The target is a retrotransposon gag domain-containing protein, or possibly one domain of it, from the rust fungus Austropuccinia psidii MF-1.

Target sequence: MSYSEKEALKQLPEASSWAKFSGIGEYDHMELIDYIDGLFITVPSIPDHWITARLNTAFKGHASIWYTEMKEIHGRRNWPWGKSQIIQKYSNGT

Starting design, an 86-residue minibinder: STETLTITVNAEDAPKDDEVTEIKNVEVYEAVDDINDKLALLGVDGSKLDKQIVDFIIDAGEKPLFDVVLKKKGDTVTITITVKEN

The site is largely helical. The binder's first helix lies along the target's His49, Trp50, Ala53 and Thr68, with its acidic residues facing the target's Lys71 and Arg76. Its second helix meets the target's Ala15, Lys20, Trp50, Arg54 and Thr57. Every structure and binding effect described here is computed, not measured.

Each trial mutates the reference, meaning the best design so far. Residues belong to the binder unless marked as the target's.

Trial 1 puts glycine in place of Lys51, alanine in place of Pro64, and valines in place of Lys71 and Lys72. The model suggests that this lowers affinity. Only Lys51, in the second helix, grazes the target beforehand, at Glu14. Afterwards, Val54 and Ile58 leave the target's Trp50, and Ile58 settles on the target's Lys6. Glycine may loosen the helix, though the contacts offer no clear explanation.

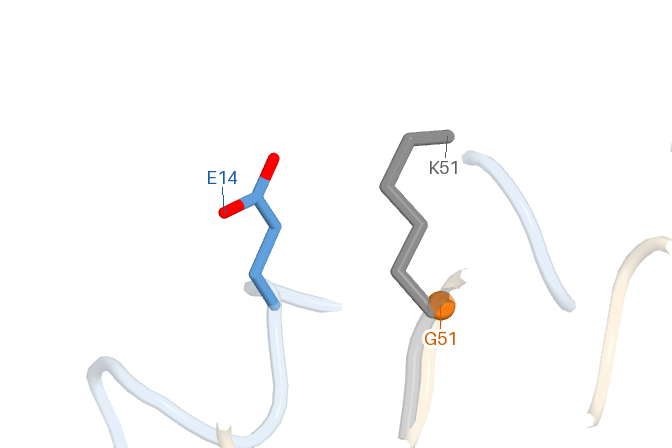
Glycine in place of Lys51 beside the target's Glu14, with the old side chain gray, the new one orange and target residues blue. Only one of the repeated predictions is pictured each time, with dashes for its possible hydrogen bonds; the discussion ignores those that don't recur across predictions.

Trial 2 puts glutamines in place of Tyr29, Leu41 and Val54, and histidine in place of Ser47. Against the reference, this is predicted to make a much poorer binder, with no reliable pose. The three residues that become glutamine originally rest on the target's His49, Thr68 and Trp50, respectively. Ser47 nestles against the target's Ala15 and Thr57 and hydrogen-bonds to its Lys20, where a ring may not fit.

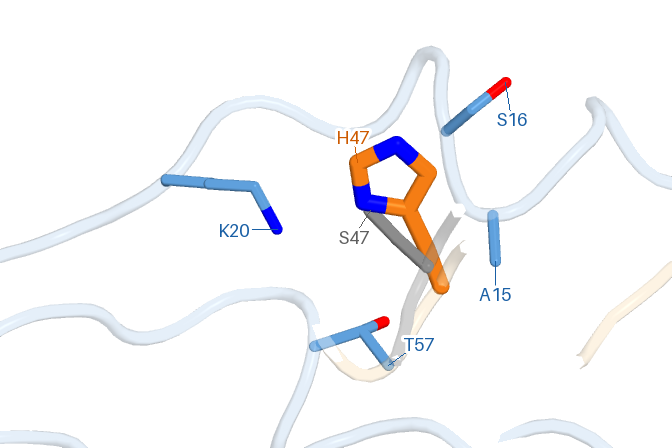
Histidine in place of Ser47, overlaid on the reference pose near the target's Ala15, Lys20 and Thr57.

Trial 3, with serine in place of Leu41, tyrosine in place of Gly46 and leucine in place of Ser47, shows a large loss in predicted affinity. No dependable complex emerges. Positions 46 and 47 open the second helix beside the target's Thr57, so enlarging both plausibly causes crowding, while serine offers the target's Thr68 less surface than leucine.

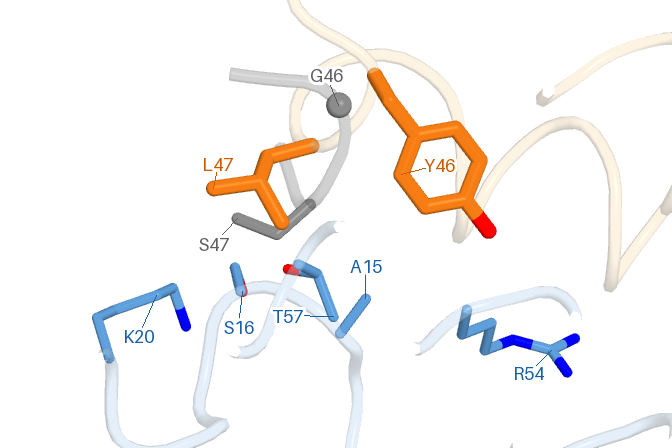
Leucine in place of Ser47 and tyrosine in place of Gly46, near the target's Ala15, Lys20 and Thr57.

In trial 4, the model suggests that serine in place of Asp33, tyrosine in place of Asp34 and asparagine in place of Asp50 leave affinity lower. These aspartates form salt bridges with the target's Arg54, Lys71 and Arg76, and all of those bridges go. Ser33 manages a hydrogen bond to the target's Lys71, and Asn50 still touches its Arg54, but neutral groups probably suit these positive partners less well.

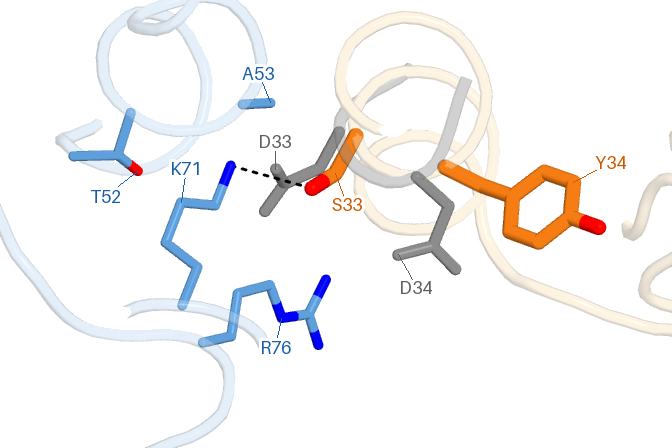
Serine in place of Asp33 and tyrosine in place of Asp34, with the target's Ala53, Lys71 and Arg76.

Trial 5 tries glutamate in place of Lys38, methionine in place of Asp50 and arginine in place of Lys51. The result is predicted to be a poorer binder. Position 38 makes no lasting contact either way. Met50 keeps the packing against the target's Ala15 and Arg54 but cannot form the salt bridge. Arg51 gains a bridge to the target's Glu14, apparently too little to compensate.

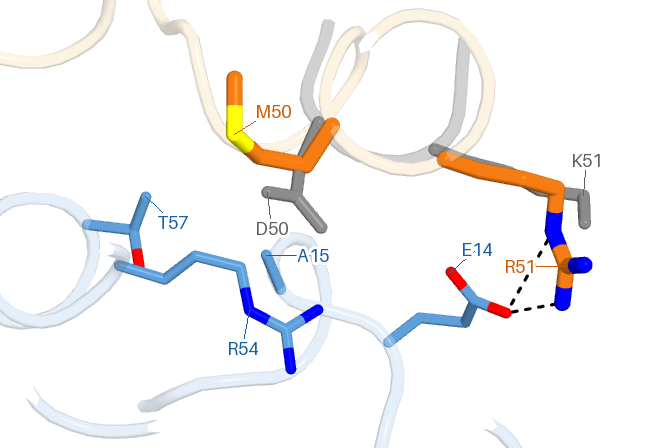
Methionine in place of Asp50 and arginine in place of Lys51, with the target's Glu14, Ala15 and Arg54.

Trial 6 has valine in place of Asp33, asparagine in place of Asp37, leucine in place of Ala40 and tyrosine in place of Ser47. Predicted affinity falls sharply, and the pose becomes uncertain. Both acids that pair with the target's Lys71 disappear, while two small residues close to the target become bulky. Either could be responsible.

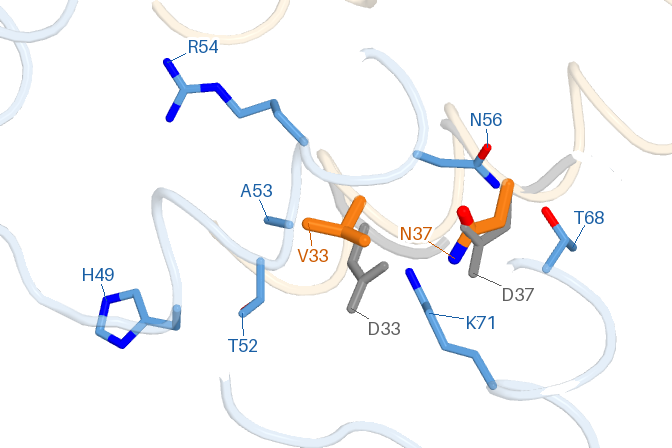
Valine in place of Asp33 and asparagine in place of Asp37, overlaid on the reference pose near the target's Ala53, Asn56 and Lys71.

Trial 7 puts serine in place of Asp33, lysine in place of Asp37, glutamine in place of Asp45 and asparagine in place of Asp50. The model suggests far lower affinity and finds no convincing pose. These acids pair with the target's Lys20, Arg54, Lys71 and Arg76, so the variant probably gives up too much charge complementarity at once.

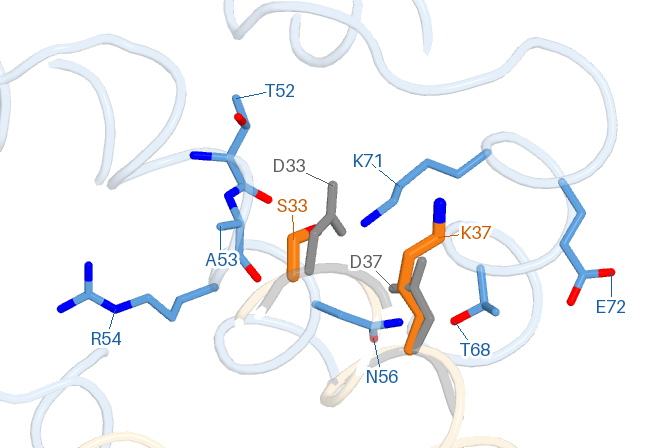
Serine in place of Asp33 and lysine in place of Asp37, overlaid on the reference pose near the target's Ala53, Asn56 and Lys71.

In trial 8, alanine in place of Glu30, valine in place of Lys38, methionine in place of Asp45 and asparagine in place of Asp50 are predicted to make a much poorer binder. Its placement is again unresolved. The acids removed bridge to the target's Arg76, Lys20 and Arg54, respectively, and none of their replacements can supply that charge.

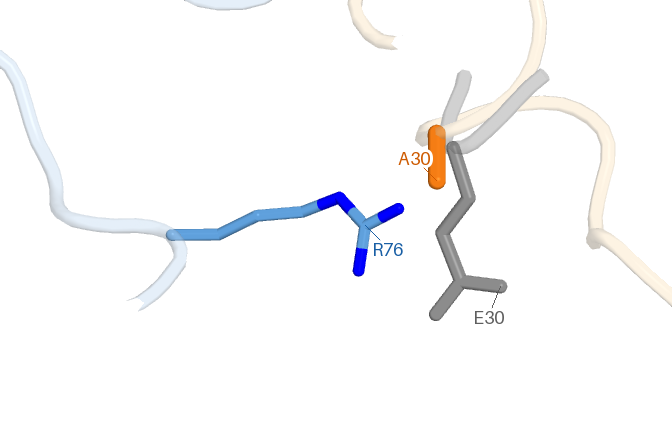
Alanine in place of Glu30, overlaid on the reference pose beside the target's Arg76.

Trial 9, with glutamates in place of Asp37 and Asp50 and methionine in place of Leu41, shows a loss in predicted affinity. The salt bridges survive, and Met41 still rests on the target's Thr68. However, the longer Glu37 loses the hydrogen bond to the target's Asn56 and approaches its like-charged Glu72. Reach may therefore matter as well as charge.

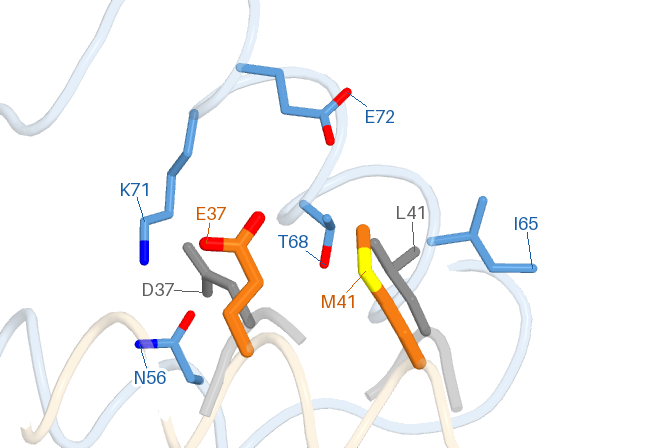
Glutamate in place of Asp37 and methionine in place of Leu41, with the target's Asn56, Thr68, Lys71 and Glu72.

Trial 10 puts tyrosine in place of Asn36, lysine in place of Leu41 and alanine in place of Gly46. The model suggests that affinity rises. Position 36 trades a hydrogen bond to the backbone of the target's Ala53 for a ring lying against its Arg54 and Thr57. Lys41 gives up contact with the target's Thr68 and pairs with its Glu72. Ala46 still only brushes the target, but may steady the helix. Glu30 loses its bridge to the target's Arg76. The credit cannot be divided, and all three mutations enter the reference.

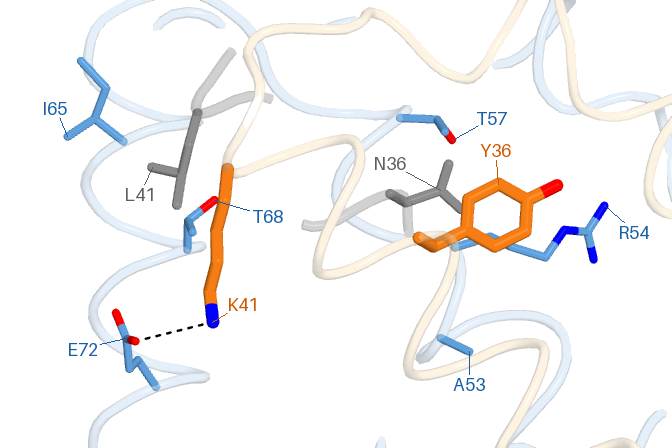
Tyrosine in place of Asn36 and lysine in place of Leu41, with the target's Ala53, Arg54, Thr57, Thr68 and Glu72.

Trial 11 tries histidine in place of Tyr29, serine in place of Val32, tyrosine in place of Asp37 and arginine in place of Lys41. Binding is predicted to be about unchanged, so the reference stays. His29 keeps a hydrogen bond to the target's Glu5 but loses contact with its Trp50, and Ser32 no longer reaches its Arg54. The salt bridges from positions 37 and 41 go, while Tyr37 spreads over the target's Thr68, Lys71 and Glu72. Gains and losses may cancel.

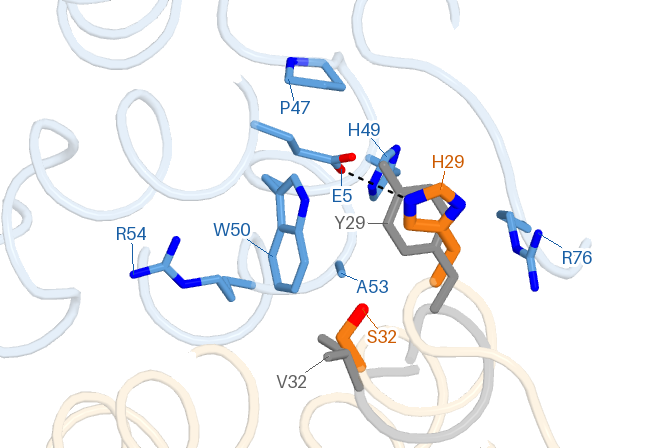
Histidine in place of Tyr29 and serine in place of Val32, with the target's Glu5, His49, Trp50 and Arg54.

Trial 12, with leucine in place of Lys41, proline in place of Ser47 and serine in place of Asp50, brings a steep drop in predicted affinity and no trustworthy pose. The side chains that bridge to the target's Glu72 and Arg54 are both gone, and proline may distort the close approach to its Ala15 and Thr57.

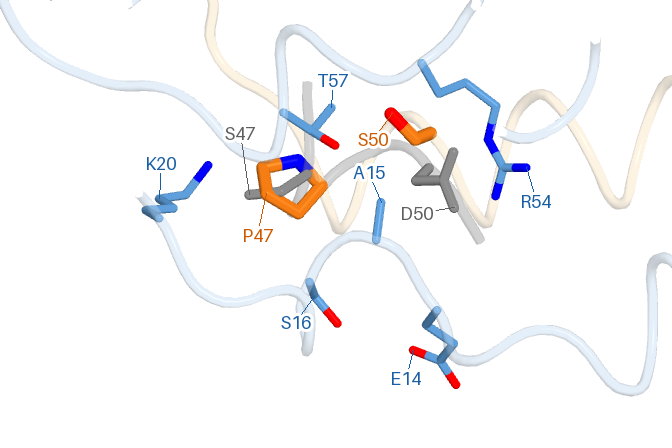
Proline in place of Ser47 and serine in place of Asp50, overlaid on the reference pose near the target's Ala15, Arg54 and Thr57.

In trial 13, the model suggests that arginine in place of Tyr29, alanine in place of Tyr36 and asparagine in place of Asp50 leave affinity much lower. The binder has no well-defined placement. One lost ring covers the target's Glu5, His49 and Trp50. The other shares the target's Arg54 with Asp50, so that arginine presumably loses both packing and charge pairing.

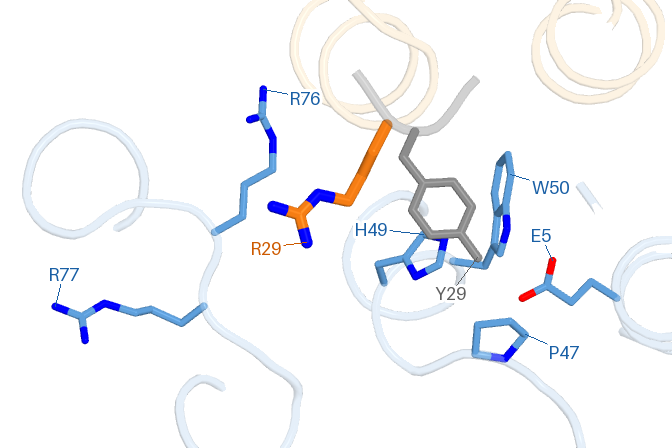
Arginine in place of Tyr29, with the target's Glu5, His49 and Trp50.

Trial 14 puts glutamates in place of Tyr29, Asp37 and Asp50, and leucine in place of Lys51. This is predicted to make a far poorer binder, without a credible pose. Glu29 could repel the target's Glu5, and Leu51 removes a positive charge beside its Glu14. Lengthening Asp50 may also disturb its hydrogen bond to the backbone of the target's Ala15.

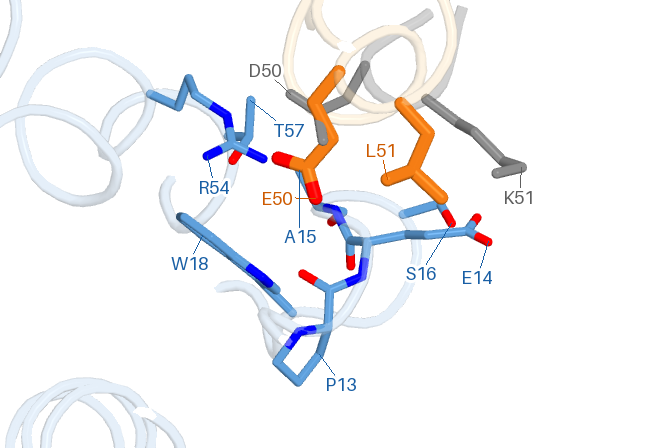
Glutamate in place of Asp50 and leucine in place of Lys51, overlaid on the reference pose near the target's Glu14, Ala15 and Arg54.

Trial 15 has proline in place of Ala40, asparagine in place of Asp50, isoleucine in place of Val54 and valine in place of Ala60. The predicted loss is large, and no firm pose remains. Proline may kink the first helix, and Asn50 forfeits the bridge to the target's Arg54. Positions 54 and 60 also grow, beside the target's Leu9 and Lys6.

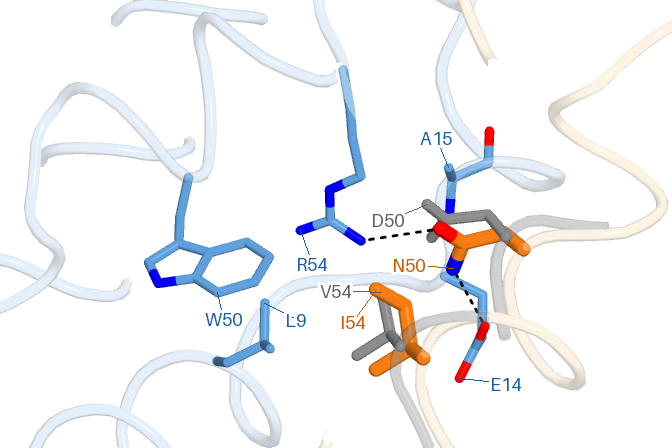
Asparagine in place of Asp50 and isoleucine in place of Val54, with the target's Leu9, Ala15, Trp50 and Arg54.

Trial 16 tries glutamate in place of Asp33, phenylalanine in place of Tyr36, aspartate in place of Lys51 and methionine in place of Ile58. The model suggests much lower affinity. Phe36 loses tyrosine's packing on the target's Arg54 and Thr57, and Asp51 sets a negative charge beside its Glu14. Met58 exchanges the target's Lys10 for its Trp50 and loses a backbone hydrogen bond to its Lys6. These changes seem to outweigh a new bridge from Glu33 to the target's Lys71.

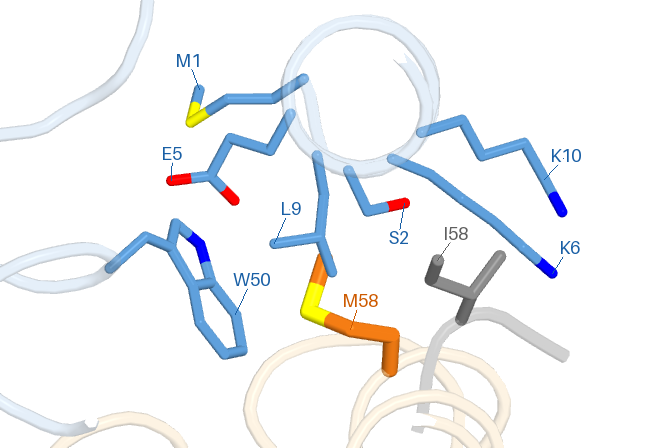
Methionine in place of Ile58, with the target's Lys6, Leu9, Lys10 and Trp50.

In trial 17, valine in place of Asp17, leucine in place of Val28, phenylalanine in place of Ile57 and aspartate in place of Glu62 are predicted to make a better binder. Leu28 keeps contact with the target's Trp50 and also reaches its Met1, plausibly burying more nonpolar surface. Asp62, in a loop, exchanges a backbone hydrogen bond with the target's Met1 for a salt bridge to its Lys6. Phe57 makes only glancing contact, and Val17 nothing steady. All four carry forward.

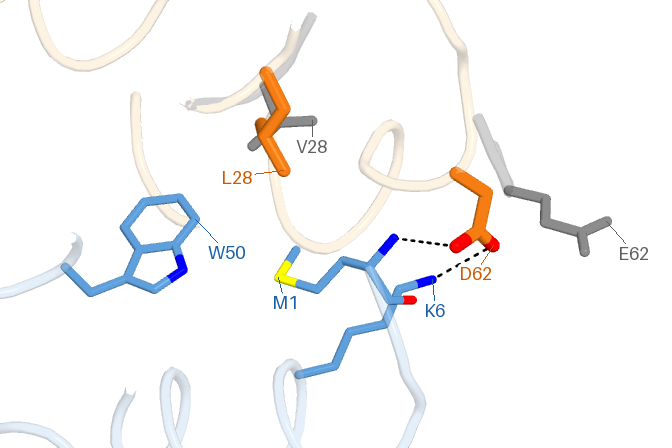
Leucine in place of Val28 and aspartate in place of Glu62, with the target's Met1, Lys6 and Trp50.

Trial 18, with glutamate in place of Asn10, isoleucine in place of Asp37, and valines in place of Lys71 and Lys84, shows a gain in predicted affinity. Of these, only position 37 steadily touches the target. Isoleucine gives up the bridge to the target's Lys71 and packs against both that lysine and the neighboring Glu72, while Ala40 and Lys41 settle onto the target's Thr68. An uncharged side chain may suit a spot between opposite charges, though the remote mutations could also contribute. All four are kept.

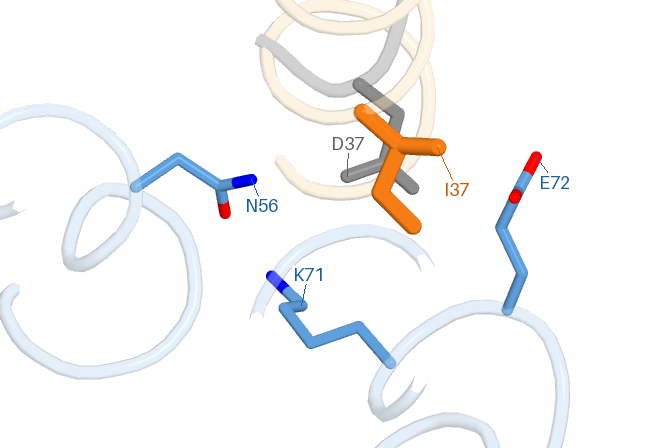
Isoleucine in place of Asp37, with the target's Asn56, Lys71 and Glu72.

The best design overall combines the mutations of trials 10, 17 and 18. It has a confidently modelled interface and is predicted to bind far better than the start.

Final sequence: STETLTITVEAEDAPKVDEVTEIKNVELYEAVDDIYIKLAKLGVDASKLDKQIVDFFIDAGDKPLFDVVLVKKGDTVTITITVVEN

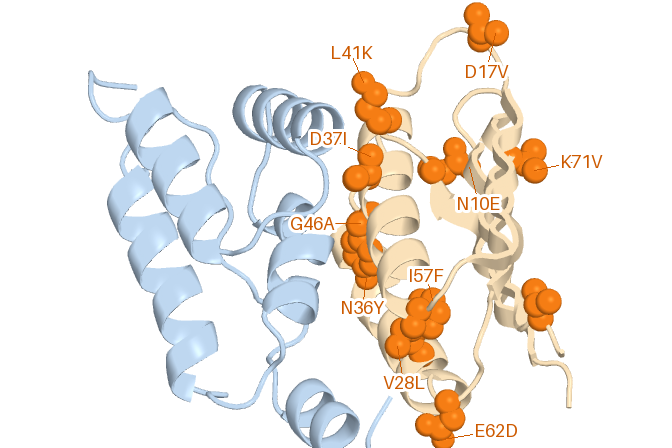
The whole final complex, with the target pale blue, the binder pale orange and side chains that differ from the start as orange spheres.

Since mutations always come in groups, preferences at single positions remain inferences. The predictions favor nonpolar and aromatic cover around the target's Trp50, from Leu28, Tyr29, Val32 and Phe57, with Val54 and Ile58 against its Leu9. They favor tyrosine at 36, over the target's Arg54 and Thr57, and an uncharged packing residue at 37 alongside a lysine at 41 that reaches the target's Glu72. Aspartates at 33, 45, 50 and 62 meet the target's Arg76, Lys20, Arg54 and Lys6, respectively.

Asp50 and Ser47 look especially worth preserving: every variant that changes either is predicted to bind worse, even with glutamate at 50. The predictions also argue against bulk at 47, proline in the contacting helices, stripping several acids at once, and placing negative charge near the target's Glu5, Glu14 or Glu72.